# Fitting an antibody to a GntR-type helix-turn-helix domain

The site on this HTH GntR-type domain-containing protein poses a mixed chemical problem. Hydrophobic side chains lie among charges, amides and loop backbone, so an antibody has to cover the greasy parts while compensating any polar group it takes out of water. All structures and binding outcomes here are computed predictions, and none has been measured.

Target sequence: MSLKFDENLPIYIQIMDYIKKKVIIGEIKEGDKLPSVRDLASELKVNPNTVSRVYQELEREGLTYTQRGMGTFITEDKDSLYNLKKTMARDIVSKFIYQIKELNFGKDEILTLLKEELGREGD

Starting antibody Fv: VH: EVQLVQSGAEVKKPGASVKVSCKASGYLFKYWDIHWVRQAPGQGLEWIGYIFPLNGGTTYRRKFQGRVTMTADTSTSTVYMELSSLRSEDTAVYYCARPSEENNPDFLLGYWGQGTLVTVSS VL: DVQVTQSPSSLSASVGDRVTITCRSSQSNVGEYEYLFTSWYLHKPGKAPQLLIYEASNRASGVPDRFSGSGSGTDFTLTISSLQPEDFATYYCQQSSVSLRTFGQGTKVEIK

Computed backbone of the complex, before any changes:
Amino acid sequence: MSLKFDENLPIYIQIMDYIKKKVIIGEIKEGDKLPSVRDLASELKVNPNTVSRVYQELEREGLTYTQRGMGTFITEDKDSLYNLKKTMARDIVSKFIYQIKELNFGKDEILTLLKEELGREGD
Amino acid sequence: EVQLVQSGAEVKKPGASVKVSCKASGYLFKYWDIHWVRQAPGQGLEWIGYIFPLNGGTTYRRKFQGRVTMTADTSTSTVYMELSSLRSEDTAVYYCARPSEENNPDFLLGYWGQGTLVTVSS
Amino acid sequence: DVQVTQSPSSLSASVGDRVTITCRSSQSNVGEYEYLFTSWYLHKPGKAPQLLIYEASNRASGVPDRFSGSGSGTDFTLTISSLQPEDFATYYCQQSSVSLRTFGQGTKVEIK
């Protein structure tokens, strides 16, 4: 029932990604109320301040908004939701580029490798 | 082996600015906050604020808002803290610190730099 | 906003003594979604602060079991069950959240 965490990344970033993926696949919908900080912390078995940071950063990114006394909700701004998938994809690509460049691959070598790997998956 | 290595001591006059650097190594720099804490002579520890290098987001203690600026350079894995309009009471050892992996990264400062003495004197 | 008061400001003790330091916070949270948590730090002159206790009672990695923390709400205690020569230092409690960190004024532990 608990999310397994990679110790090389802050726990709150991993929870943010968990929530974002649920929004992308439709398990959490626009306008939905997120669990209270206490309830989500109990569910994920993490410190409540970790969840507080998650909600704070999601709001800073425009994915959520908070109504004092009412809770935290997924934005109803369709532009923000539309761009969420692209933003997550961009982050994945950026991490890939960082890691592959540590192996001293040049731009053309990276493009060639990507083309080969995409071809392996069936075209 | 997380390491935070700070720039050397500084001597400044009142009204000047100081910029202290904190070079990080041994971890994924851009994903971890860097906090700044200072200790004036004969005083306790005082938290200044933090920066999140991935997006450059900062949170400053209200006392320092308007005088402190934190920046991060992900290409060199270095955080900078600049304090302007210096006064004699800003004389202190300034530490950078990173959260521990053991708990909520926002309140457990498990890795610390060696400290940078900033002296403000006329 | 959050005030953190330690007691005592200083104390003198002998090796082997039990030492107790208290920490009182003016509040237990910052708001509905932002909680305060207590940690304890040790600080020696010329060295960086060292985390001892987090979430009121958990020892940080590598901290000897003679250090223990307790408390809840607004009142917290650090106990050193048998003081050792290396324990002479200044001890700070900290109340912290995502946006707020306040250290107590410190308790200096000196050898008698």

Numbering is sequential along each chain and follows no antibody scheme. The starting design is the first running best.

## 1. Heavy-chain Tyr31 to Phe, light-chain Glu55 to Arg

Tyr31, in CDR-H1, rests against target Leu9 and Ile13, while Glu55, in CDR-L2, hydrogen-bonds to target Asn47. Should these changes be adopted, the target is predicted to be held far more weakly.

No reliable pose emerges, so contacts cannot explain the loss. Charge reversal is the more drastic change and my suspect, but the two are not separated.

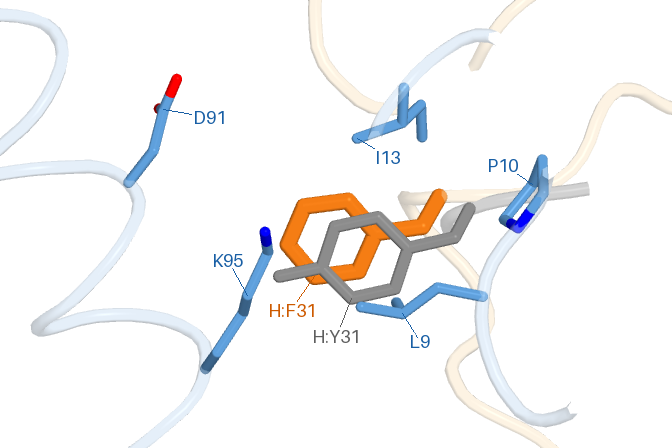
Heavy-chain Tyr31 to Phe near target Leu9 and Ile13, with the old side chain gray, the new one orange and target residues blue. In every panel, a dashed line is a polar contact in that particular model; only those that persist from model to model count as bonds in the text.

## 2. Heavy-chain Tyr50 to Val, light-chain Tyr35 to Leu

Tyr50, in CDR-H2, leans on target Arg53. Tyr35, in CDR-L1, covers target Pro48 and hydrogen-bonds through its backbone to target Asn49. My read on the pair is no real difference in predicted affinity, and neither is kept.

Both side-chain contacts go, but the backbone bond survives and heavy-chain Glu101 reaches target Glu7. Neither tyrosine seems essential.

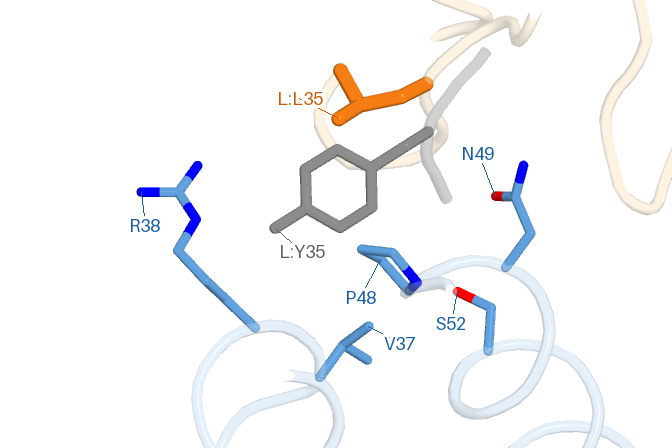
Light-chain Tyr35 to Leu beside target Pro48 and Asn49.

## 3. Heavy-chain Asn104 to Gln, light-chain Phe37 to Tyr

Asn104, in CDR-H3, touches target Asn47, and Phe37, in CDR-L1, lies across target Asn47, Pro48 and Asn49. Relative to the running best, this mutant is expected to bind about the same and is set aside.

Gln104 reaches target Val46 and bonds to the Asn47 backbone, while Tyr37 leaves Pro48. These conservative changes may simply trade contacts.

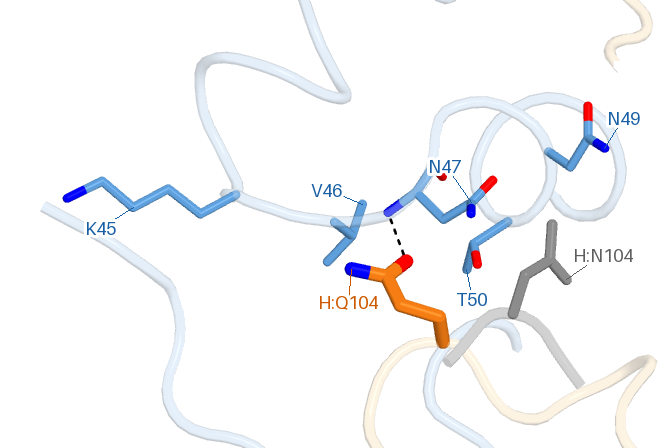
Heavy-chain Asn104 to Gln near target Val46 and Asn47.

## 4. Heavy-chain Leu28 to Asp and Tyr50 to Gly

Leu28, in CDR-H1, sits against target Asn8 and Leu9, and Tyr50 against target Arg53. With both adopted, the modelled hold is about equally tight, so the start stays.

Neither replacement keeps a steady contact, and heavy-chain Trp32 loses its bond to the target Asn8 backbone. Those interactions apparently contribute little here.

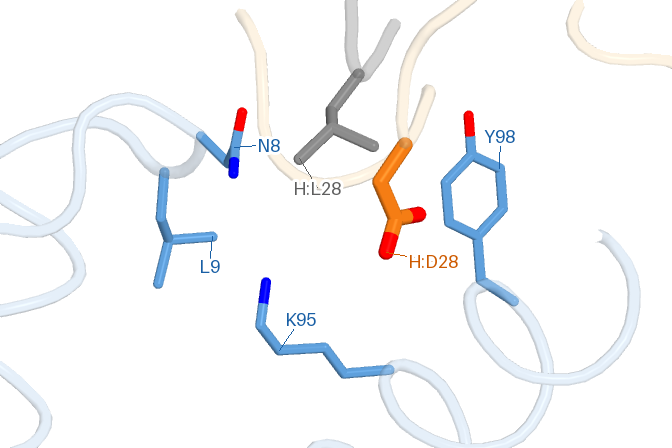
Heavy-chain Leu28 to Asp near target Asn8 and Leu9.

## 5. Heavy-chain Asn103 to Gln and Asp106 to Ala, light-chain Glu55 to Ser

In CDR-H3, Asn103 grazes target Asn47 and Asp106 forms a salt bridge with target Arg53. Glu55 also meets Asn47, through its hydrogen bond. I read the prediction as essentially unchanged affinity, and nothing carries forward.

The bridge and hydrogen bond disappear, but Gln103 settles on target Pro10 and Ile11, bonding to the latter's backbone. Further bonds form to target Tyr12 and Glu57, so gains plausibly offset losses.

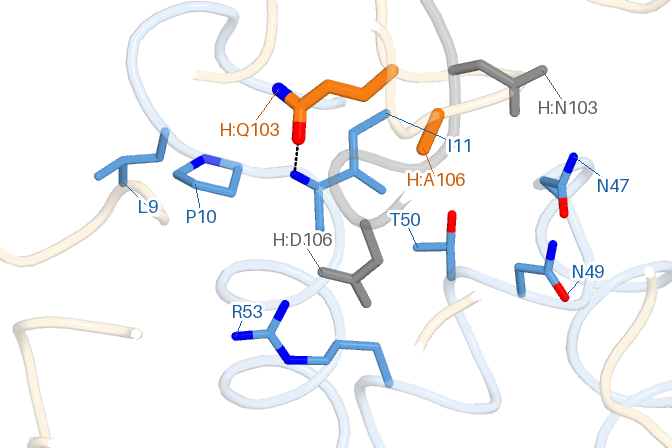
Heavy-chain Asn103 to Gln and Asp106 to Ala with target Pro10, Ile11, Asn47 and Arg53.

## 6. Heavy-chain Pro105 to Arg, light-chain Tyr35 to Gln

Pro105, in CDR-H3, skims target Pro10, Tyr12 and Thr50, while Tyr35 engages target Pro48 and Asn49. Against the running best, computed binding is about level, and the start remains.

Both new residues make only glancing contact. Heavy-chain Phe52 and Asn55 pick up target Glu57, which may compensate for the looser CDR-L1.

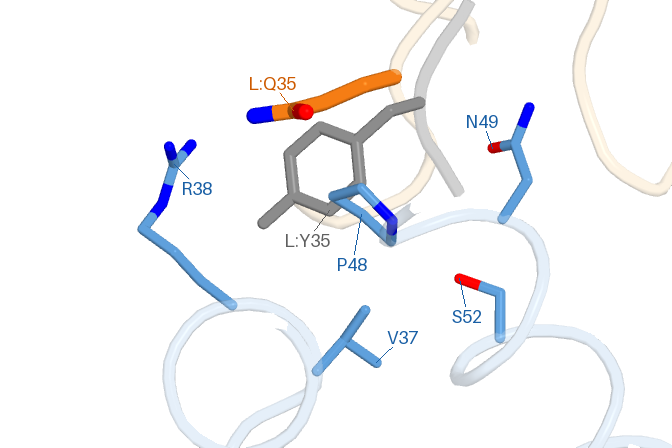
Light-chain Tyr35 to Gln near target Arg38, Pro48 and Asn49.

## 7. Heavy-chain Phe52 to Tyr, light-chain Val98 to Asn

Phe52, in CDR-H2, contacts target Tyr12 and Ile13. Val98, in CDR-L3, lies along a target helix at Ser52, Arg53 and Gln56. Should both change, the target is expected to be held about as tightly, so neither is retained.

Tyr52 keeps only Ile13. Asn98 keeps Arg53 and bonds to the target Asn49 backbone, perhaps repaying the lost packing.

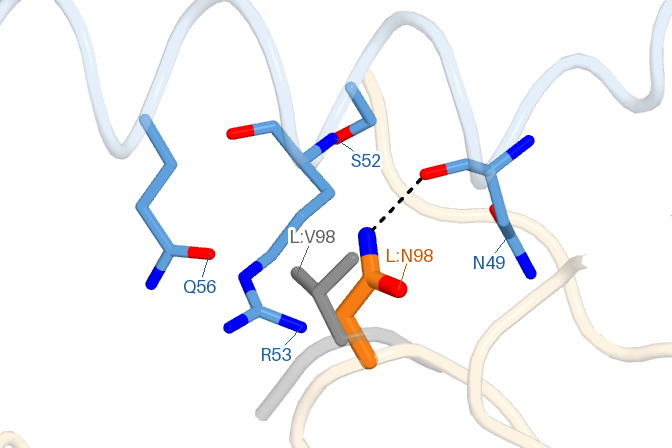
Light-chain Val98 to Asn with target Asn49, Ser52, Arg53 and Gln56.

## 8. Heavy-chain Pro105 to Asn, light-chain Tyr35 to Phe

Again Pro105 only brushes the target, and Tyr35 meets target Pro48 and Asn49. My read is a gain in predicted affinity, and this mutant becomes the running best.

Phe35 preserves those contacts and adds target Val37 and Arg38. Asn105 lies against target Asn47, while heavy-chain Asn104 pairs with that residue backbone to backbone. Losing the hydroxyl may seat the ring better, and losing proline may free CDR-H3 to rearrange. Either could be responsible.

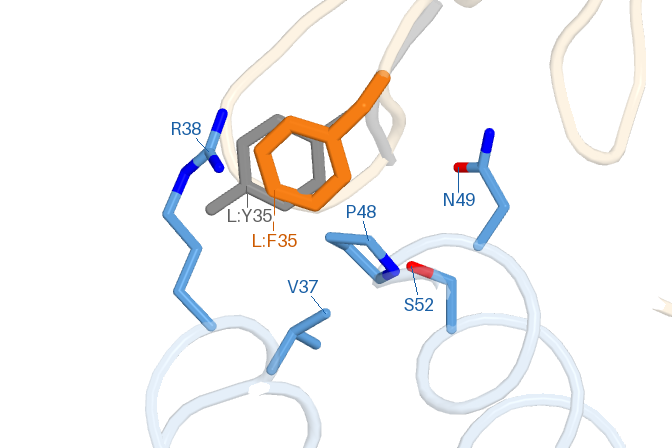
Light-chain Tyr35 to Phe beside target Val37, Arg38 and Pro48.

## 9. Heavy-chain Asn55 to Trp and Asp106 to Leu, light-chain Ser97 to His

In the new running best, Asp106 hydrogen-bonds to the backbone of target Ile11 and Tyr12. Asn55, in CDR-H2, bonds to target Glu57, and Ser97, in CDR-L3, grazes target Asn49. Relative to that design, this mutant is predicted to bind far worse.

There is no dependable pose to inspect. Leucine's side chain cannot replace aspartate's hydrogen bonds, a plausible cause, though the added bulk elsewhere could also matter.

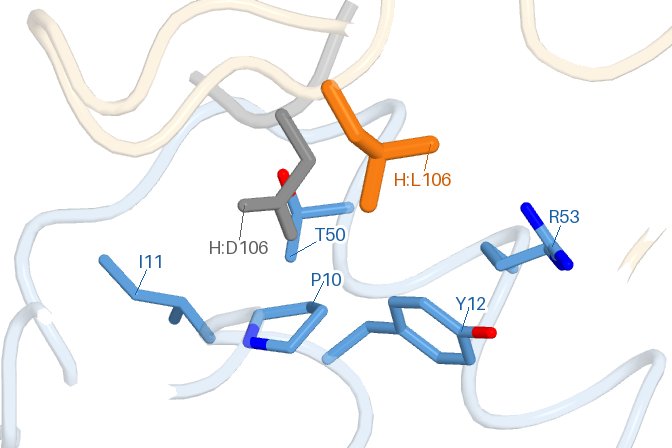
Heavy-chain Asp106 to Leu near target Pro10, Ile11 and Tyr12.

## 10. Heavy-chain Tyr50 to Gln, light-chain Phe35 to Glu

Tyr50 now scarcely reaches target Arg53, whereas Phe35 covers target Val37, Arg38 and Pro48. Should these changes be adopted, the modelled hold weakens, so both are dropped.

Gln50 stays marginal, and Glu35 merely brushes target Asn49. Light-chain Tyr33 also loses its backbone bond to target Ser52. I suspect that a carboxylate cannot supply the ring's packing, even with an arginine nearby.

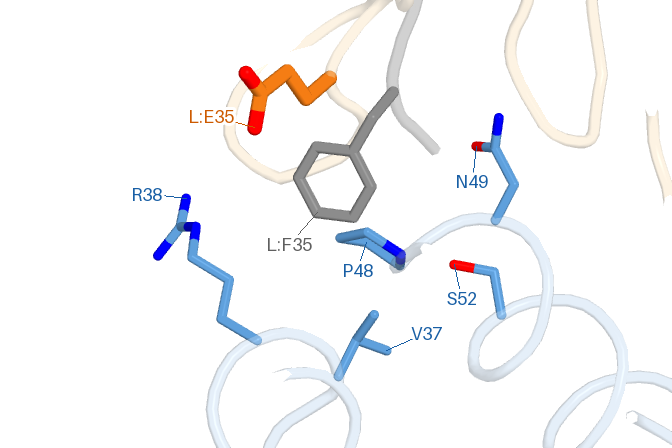
Light-chain Phe35 to Glu with target Val37, Arg38, Pro48 and Asn49.

## 11. Heavy-chain Tyr50 to Gln and Asn55 to Asp

Tyr50 skims target Arg53, and Asn55 bonds to target Glu57. Here I read no real difference in computed affinity, and the running best stands.

Asp55 switches to a salt bridge with target Arg60, apparently a fair exchange. Gln50 is again marginal, and its tolerance here points to light-chain Glu35 as the previous mutant's liability.

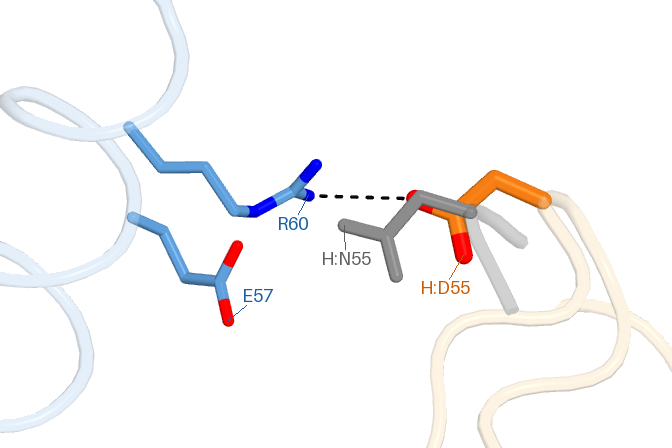
Heavy-chain Asn55 to Asp near target Glu57 and Arg60.

## 12. Heavy-chain Asp106 to Val, light-chain Phe37 to His and Val98 to Trp

Asp106 holds the target backbone at Ile11 and Tyr12, Phe37 spans target Asn47 to Asn49, and Val98 touches target Arg53 and Gln56. Compared with the running best, this mutant is expected to bind worse and is not kept.

His37 bonds to target Asn47 and Asn49, and Trp98 to target Ser52, but Val106 only rests against Tyr12. The lost backbone bonds may outweigh the new ones, although no change is isolated.

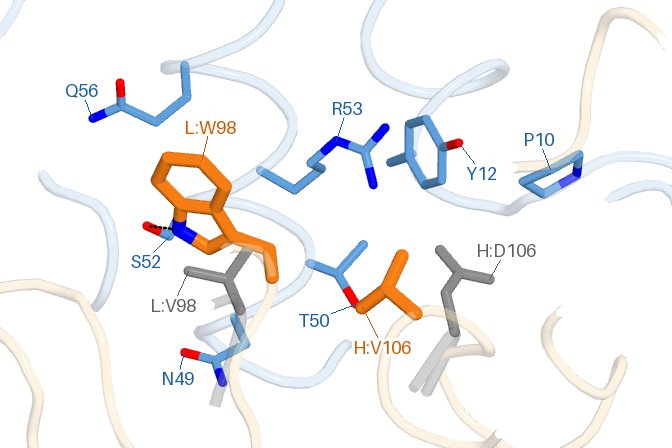
Heavy-chain Asp106 to Val and light-chain Val98 to Trp with target Tyr12, Ser52, Arg53 and Gln56.

## 13. Heavy-chain Phe52 to Asn and Glu101 to Gln

Phe52 lies against target Tyr12, Ile13 and Glu57, while Glu101, in CDR-H3, just reaches target Glu7. With both adopted, the target is predicted to be held far more tightly, making this the running best.

Asn52 makes only faint contacts, but Gln101 nestles against target Ile11 and bonds to its backbone. Heavy-chain Asn104 gains target Phe5, and Asp106 bonds to target Thr50. A neutral amide can both donate and accept hydrogen bonds and is cheaper to bury than a carboxylate, which may explain the gain. Removing the ring could also help.

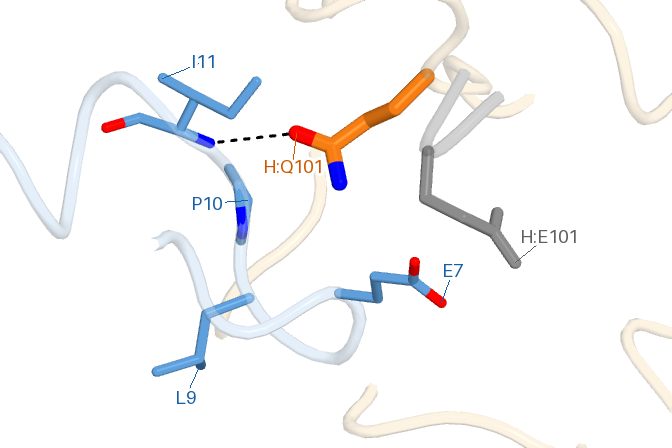
Heavy-chain Glu101 to Gln near target Glu7, Leu9, Pro10 and Ile11.

## 14. Light-chain Glu34 to Met, Phe35 to Thr and Phe37 to Leu

In CDR-L1, Glu34 grazes target Asn49 and Ser52, and the two rings together cover target Val37, Arg38 and Asn47 to Asn49. My read is a loss of predicted affinity, leaving the running best unchanged.

Met34 settles on Ser52, but Thr35 hardly engages and Leu37 retains only Asn47. As in mutant 10, light-chain Tyr33 loses its backbone bond, suggesting that removing Phe35 is again costly.

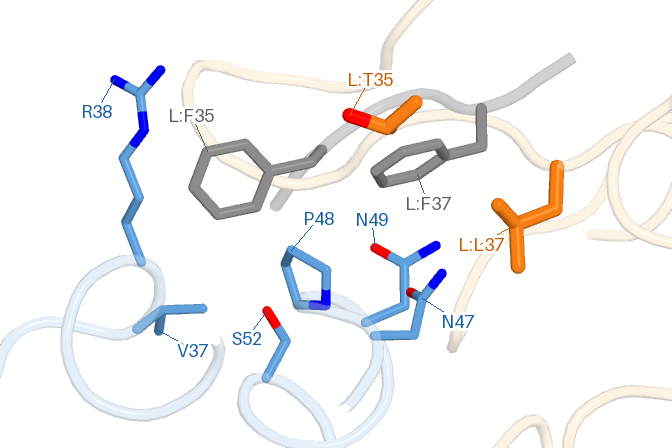
Light-chain Phe35 to Thr and Phe37 to Leu with target Val37, Arg38, Asn47 and Pro48.

## 15. Heavy-chain Phe107 to Gln, light-chain Phe37 to Asp and Ser97 to Thr

Phe107, in CDR-H3, contacts target Asn49, which Ser97 only brushes, and Phe37 spans target Asn47 to Asn49. Relative to the running best, this mutant is predicted to bind better, and all three changes are kept.

Gln107 and Thr97 behave much like their predecessors, while Asp37 hydrogen-bonds to Asn47. Light-chain Tyr33 gains packing with target Val37 and Tyr55 and a bond to target Thr72. Smaller polar groups may suit these asparagines and let CDR-L1 resettle, but the credit belongs to the set.

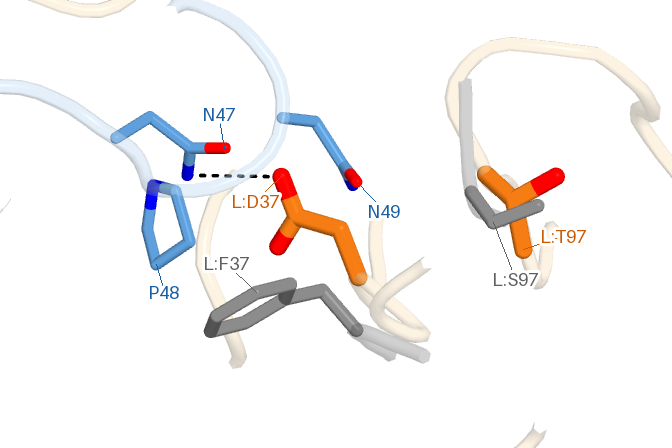
Light-chain Phe37 to Asp and Ser97 to Thr beside target Asn47, Pro48 and Asn49.

## What the target wants

Mutant 15 is the overall best, with predicted binding far better than the start. It carries heavy-chain Asn52, Gln101, Asn105 and Gln107, and light-chain Phe35, Asp37 and Thr97.

Final sequence: VH: EVQLVQSGAEVKKPGASVKVSCKASGYLFKYWDIHWVRQAPGQGLEWIGYINPLNGGTTYRRKFQGRVTMTADTSTSTVYMELSSLRSEDTAVYYCARPSQENNNDQLLGYWGQGTLVTVSS VL: DVQVTQSPSSLSASVGDRVTITCRSSQSNVGEYEFLDTSWYLHKPGKAPQLLIYEASNRASGVPDRFSGSGSGTDFTLTISSLQPEDFATYYCQQSTVSLRTFGQGTKVEIK

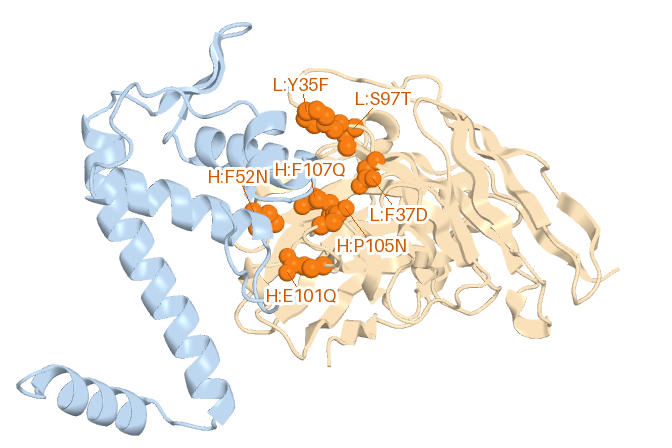
The final complex, with the target pale blue, the antibody pale orange and side chains that differ from the start as orange spheres.

The predictions favor a polar CDR-H3 that bonds to the target's backbone: heavy-chain Gln101 at target Leu9 and Ile11, Asp106 at target Ile11 and Tyr12, and Asn104 at target Lys45 and Asn47. Around target Asn47 and Asn49 they favor, in combination, amides at heavy-chain 105 and 107 and a short carboxylate at light-chain 37.

Aromatic rings flank this polar center. Light-chain Phe35 covers target Val37, Arg38 and Pro48, with light-chain Tyr33 alongside, while heavy-chain Tyr31 and Trp32 cover target Leu9, Pro10 and Ile13. Heavy-chain Asp33 retains its salt bridge to target Arg53, though no mutant tests it. Heavy-chain positions 28 and 50 appear permissive.

Because every mutant combines changes, the warnings are inferences. The predictions argue against a hydrophobic residue at heavy-chain 106 once its aspartate engages the target backbone, against trading light-chain Phe35 for a small or charged polar residue, and more tentatively against arginine at light-chain 55.